Ranking minibinder variants against a mycobacterial DUF3237 protein

The site on this DUF3237 domain-containing protein from Mycobacteriaceae poses a mixed chemical problem. Its strands and loops present charged side chains alongside aromatic rings, prolines, alanines and glycines, so a binder has to cover nonpolar surface without leaving polar groups buried and unpaired.

Target sequence: MSGDGGPDAAALRPLCHVRYKLAEPITVSSGPSGSRTIGEITSARFEGDRLKASLKGRAAADWAFVEPSGRVLVDARLTLETDDGATIFVSYTGRMDAANGGVFSSMYFETGDERYGWLTRILGVAKGRFFGDTLRYDVYEVV

The starting binder has 63 residues and faces the target with two helices and the loop between them.

Starting sequence: MTKEERLAAARARFGAGIDEIIAEYKRDRAEGDDDDLPMSPEELRKLLLSYFVMLLRAMGLID

All structures and outcomes here are model predictions, and experiments could show something different. Each trial mutates the current lead, meaning the best design so far.

1. M39S changes a binder loop methionine that rests against target D133. Carrying this mutation, the modelled complex appears more stable than the starting one. Serine makes no lasting target contact, but binder D33 and D35 gain salt bridges to target R19, so the benefit may come from letting the acidic loop settle differently. M39S joins the current lead.

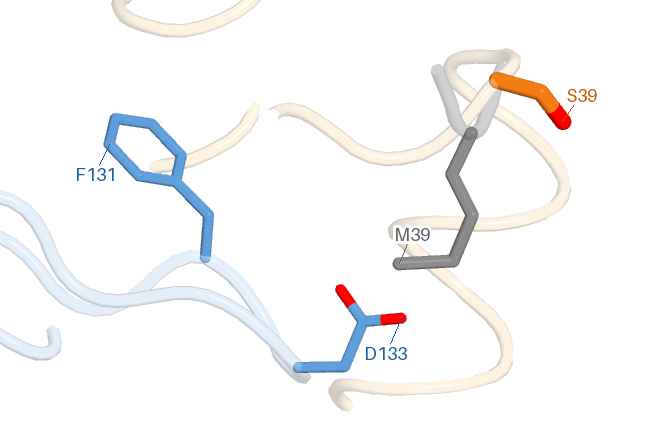
M39S near target F131 and D133, with the old side chain gray, the new one orange and target residues blue. Dashes in these pictures mark polar contacts in a single prediction; the text follows the consensus of the predictions, so the two can differ.

2. I21L alters a helix 1 contact with target N100 and F131, while D36N neutralizes a loop aspartate that pairs with target R19 and R136. When the pair is modelled, the complex is strongly destabilized. Binder L21 keeps its neighbours, and N36 makes hydrogen bonds in place of salt bridges. The lost charge is a plausible cause, though the leucine may contribute.

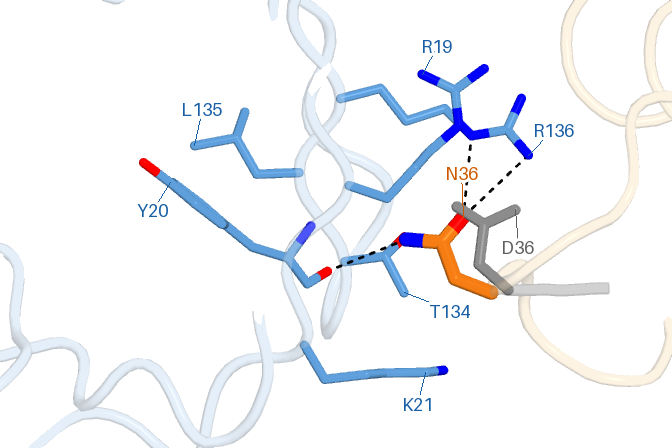
D36N among target R19, Y20, K21, T134 and R136.

3. Y25I replaces a helix 1 tyrosine lying against target F131, and D33E lengthens a loop acid paired with target R19 and R136. According to the structural model, these mutations greatly decrease binding. The variant cannot be placed reliably on the target, so contacts offer no explanation.

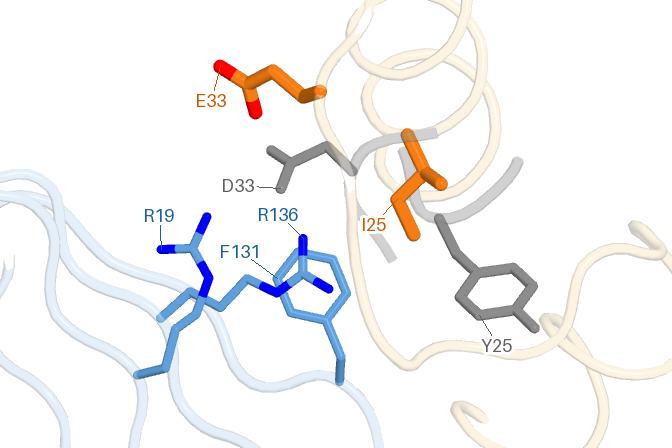
D33E and Y25I with target R19, F131 and R136.

4. S50R puts arginine at a helix 2 position with no regular target contact. The variant and the current lead are predicted to bind about equally. The arginine only grazes the target's E24, apparently too loosely to form a useful ion pair, and it is not kept.

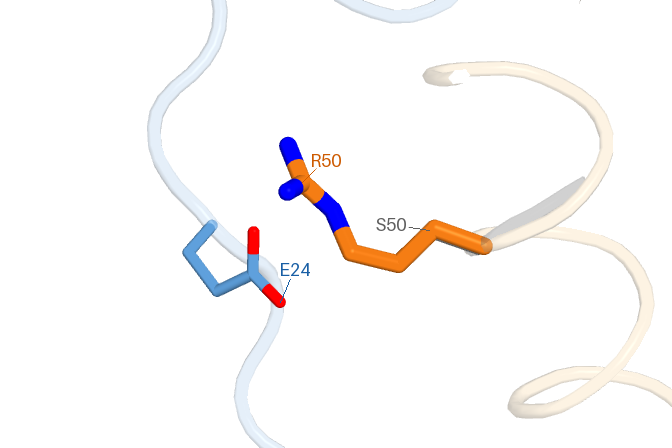
S50R beside the target's E24.

5. G17S adds a side chain where helix 1 skims target A99 and N100. Swapped into the current lead, it leaves predicted binding about the same. Serine hydrogen-bonds to the target's A99 backbone, but binder E20 loses its salt bridge to target R129. Gain and loss may cancel, and glycine stays.

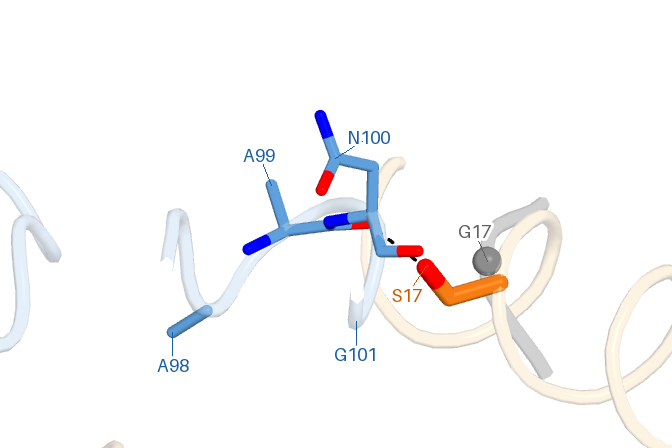
G17S alongside target A98, A99, N100 and G101.

6. D36Y replaces the aspartate paired with target R19 and R136, and L44H replaces a helix 2 leucine touching target F131. With both, the complex is expected to form far less readily. Tyrosine lies against target R19, K21 and T134 without salt bridges, while histidine hydrogen-bonds to the target's F131 backbone. Several helix 2 contacts disappear, so lost charge and disturbed packing could both matter.

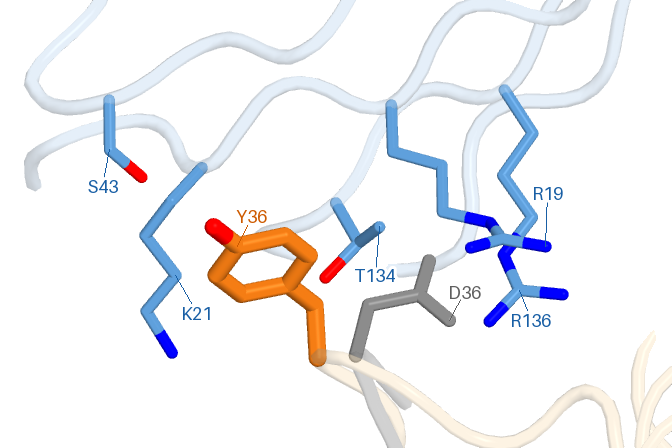
D36Y with target R19, K21, S43, T134 and R136.

7. L37F enlarges a loop leucine touching target F131 and R136, and M59L puts a branched side chain where helix 2 meets target P68 and G70. Carrying both, the modelled complex appears much less stable than the current lead. No trustworthy binding arrangement emerges, so poor steric fit at either position is only a guess.

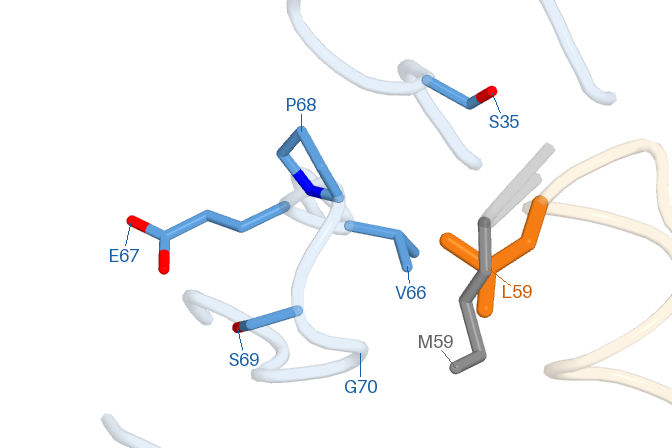
M59L near target S35, V66, P68 and G70.

8. L55R introduces charge at a helix 2 leucine that contacts target V66 and A98. When it is modelled, the complex is essentially unaffected. Arginine stays against target A98 and hydrogen-bonds to its backbone, perhaps compensating for the lost contact with target V66. The current lead keeps leucine.

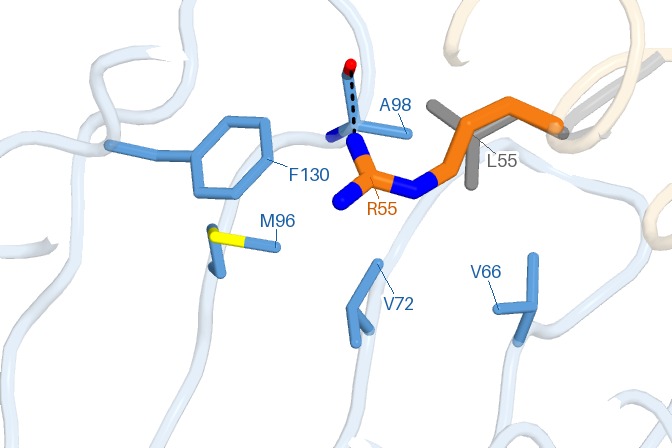
L55R among target V66, V72, M96, A98 and F130.

9. L37M and L44V change two leucines that touch target F131, the first also reaching target R136. According to the model, the pair decreases binding. Methionine preserves both contacts, but the shorter valine hardly reaches the ring, and salt bridges to target R19 and R129 are lost elsewhere. Looser packing around the ring is a reasonable explanation, although neither mutation is isolated.

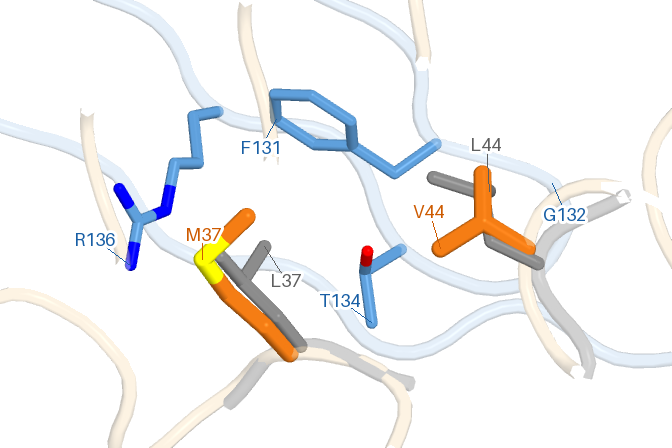
L37M and L44V with target F131, G132, T134 and R136.

10. I18L and Y25H both sit in helix 1, where the isoleucine brushes target A99 and the tyrosine leans on target F131. Against the current lead, this variant is predicted to bind more weakly. Leucine remains peripheral, while histidine makes only glancing contact with the phenylalanine. Its smaller, more polar ring may cover that surface less well, though I18L could share the blame.

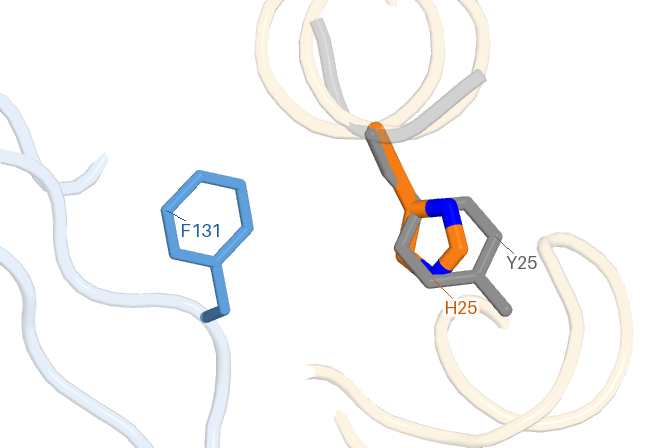
Y25H beside target F131.

11. D34A removes a loop acid that only skims target R136, and F52A trims a helix 2 residue with no persistent target contact. With these mutations, the complex is predicted to form more readily. Neither alanine adds a contact, while binder L48 shifts from target F130 to F131, binder Y25 leaves that ring, and binder D35 loses its salt bridge. The effect seems indirect and cannot be assigned to either mutation. Both join M39S in the current lead.

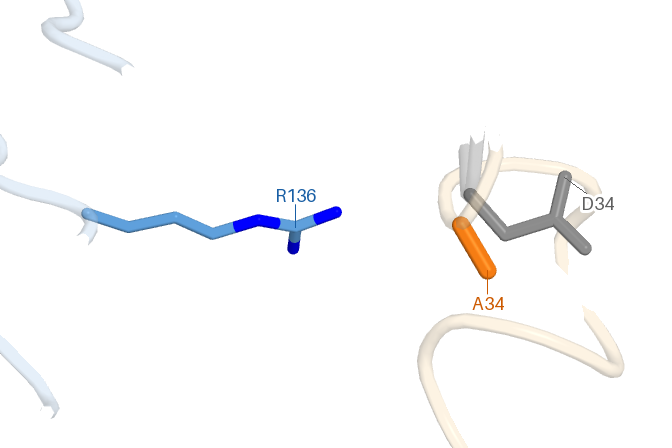
D34A next to target R136.

12. D36E lengthens the aspartate paired with target R19 and R136, and L61K changes a residue near the binder's C terminus with no steady target partner. Swapped into the current lead, they severely impair predicted binding. The model finds no dependable placement, leaving the cause unclear, but conserving the charge at binder position 36 is not enough in this combination.

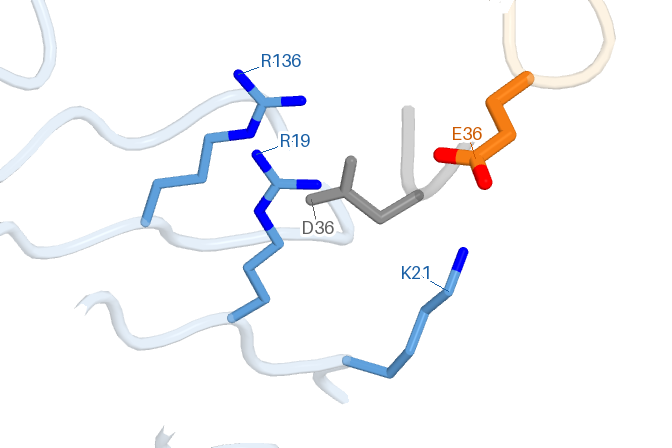
D36E, laid onto the earlier design's pose, with target R19, K21 and R136.

13. E20Q and E24R change the helix 1 glutamates that form salt bridges with target R129. Carrying both, the computed complex appears less stable than the current lead. Glutamine scarcely reaches target N100, and the new arginine lies against target R129 and F131. Binder D28 picks up a salt bridge to target R129, but probably cannot offset the lost acids and the added positive charge.

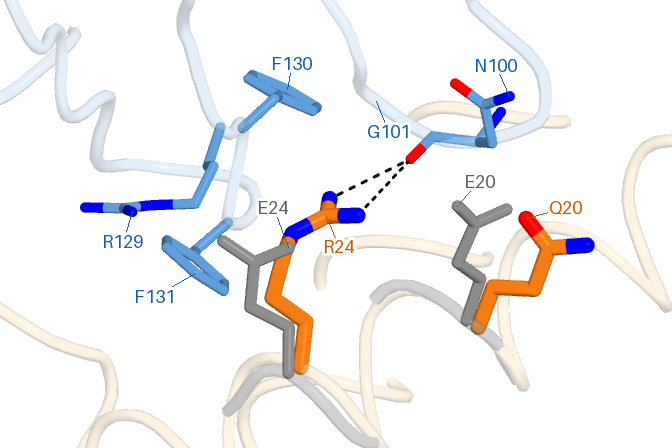
E24R and E20Q with target N100, R129 and F131.

14. L44Y puts an aromatic ring in place of the leucine touching target F131. When it is modelled, the complex is greatly destabilized. Tyrosine still touches that residue and hydrogen-bonds to its backbone, but binder L47 loses target G132 and D133. With histidine and valine also appearing in weaker variants, this position seems to suit leucine's particular size and shape.

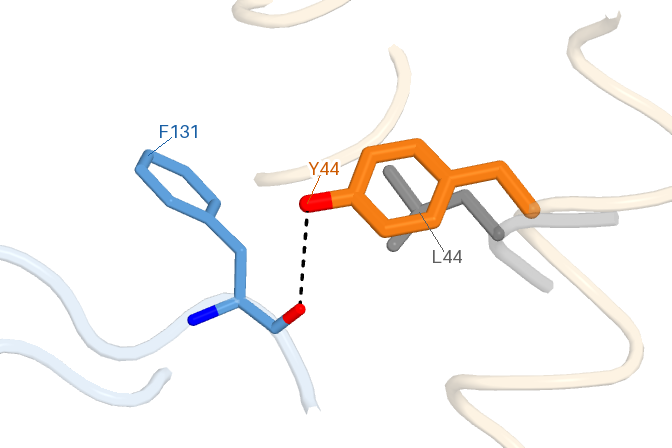
L44Y against target F131.

15. E20A truncates a glutamate that contacts target N100 and pairs with target R129. According to the model, it decreases binding. Alanine holds neither partner. Since the G17S variant tolerates losing the salt bridge, the glutamate's value may lie in its packing as well as its charge.

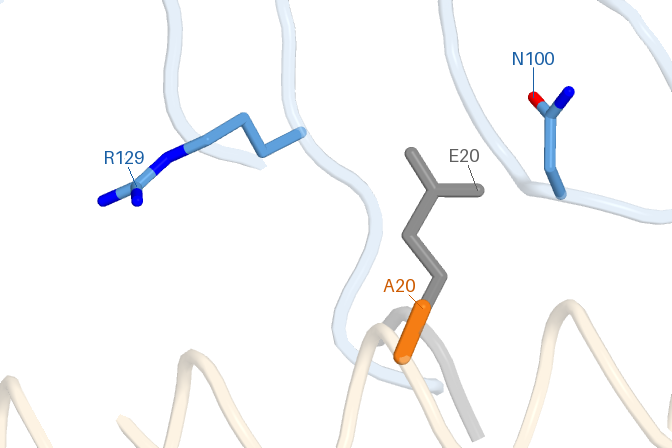
E20A near target N100 and R129.

16. E24R reverses a binder charge beside target R129 and F131, while A58Q enlarges a helix 2 alanine that touches target V66 and hydrogen-bonds through its backbone to target S35. Compared with the current lead, the variant is expected to bind far more weakly. Its position on the target is uncertain. Repulsion from target R129 would fit trial 13, and crowding by glutamine might add to it.

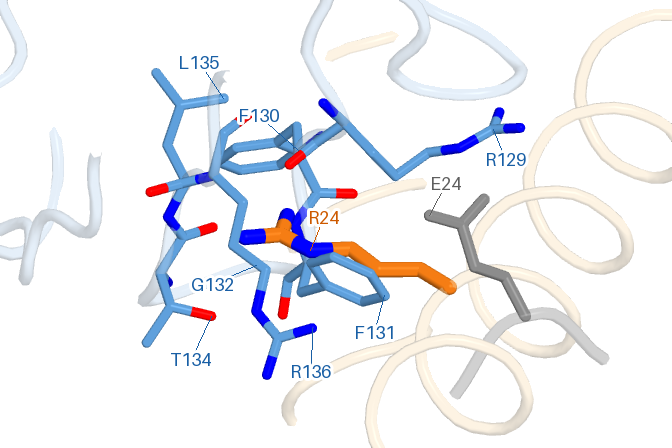
E24R, laid onto the earlier design's pose, with target R129, F130, F131 and R136.

17. D36W places tryptophan at the loop position paired with target R19 and R136. Swapped into the current lead, it impairs computed binding. The ring spreads over target R19, Y20, K21, S43, A44 and R45, but the aspartate's salt bridges are gone. Broader contact apparently does not replace a short, well-placed carboxylate.

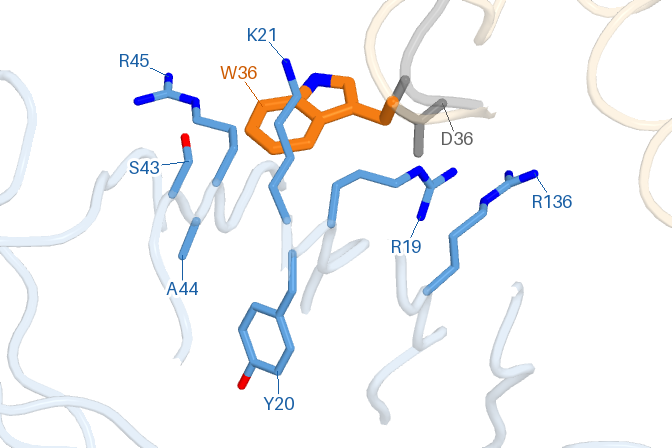
D36W among target R19, Y20, K21, S43, A44, R45 and R136.

18. A58S adds a hydroxyl to the alanine beside target S35 and V66. With it, the complex is predicted to form about as readily as before. Serine keeps both contacts and adds a hydrogen bond to target T37, which may only repay the cost of taking the hydroxyl out of water. Alanine stays.

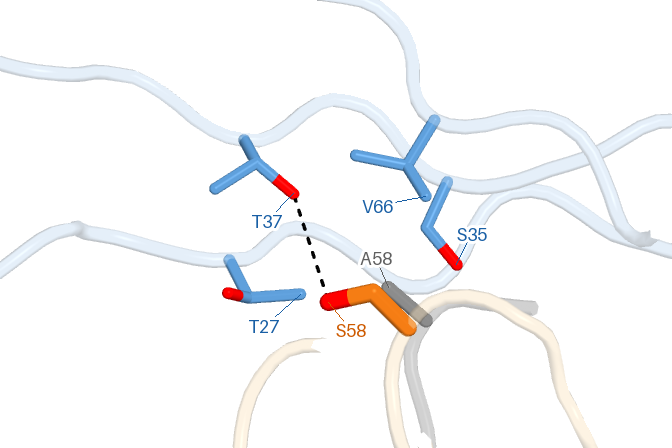
A58S with target T27, S35, T37 and V66.

The best design overall is the trial 11 variant, which carries D34A, M39S and F52A. It ranks far above the start in predicted binding, and its interface is modelled with confidence.

Final sequence: MTKEERLAAARARFGAGIDEIIAEYKRDRAEGDADDLPSSPEELRKLLLSYAVMLLRAMGLID

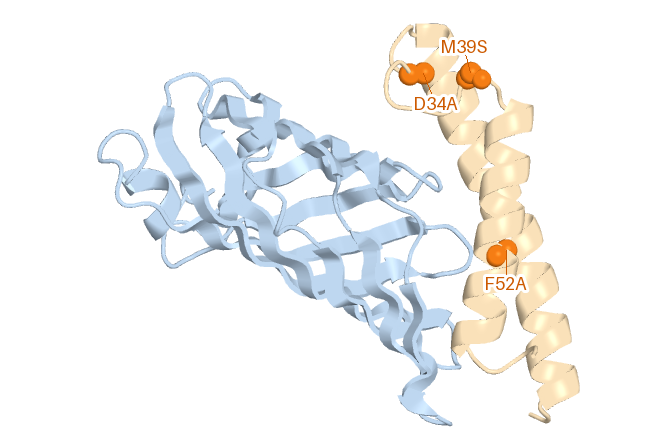
The whole final complex, with the target pale blue, the binder pale orange and side chains that differ from the start as orange spheres.

The predictions favor a binder that offers acids to the target's arginines and fitted nonpolar side chains to its exposed F131. Binder D33 and D36 pair with target R19 and R136, while binder E20 and E24 pair with target R129. Binder I21, L37, L44 and L48 surround the phenylalanine, and binder Y51, M54, A58 and M59 extend the interface over target P25, V66 and P68. The clearest cases are binder E20, D36 and L44, where single mutations lower predicted binding.

Small side chains are favored at binder position 39 and, as a pair, at 34 and 52, although they make little direct contact. Serine at 17 or 58 and arginine at 50 or 55 are tolerated without clear benefit. The predictions argue against neutralizing or reversing the acids at 20, 24 and 36, resizing L44, or giving up existing packing and salt bridges for an extra hydrogen bond or a larger ring.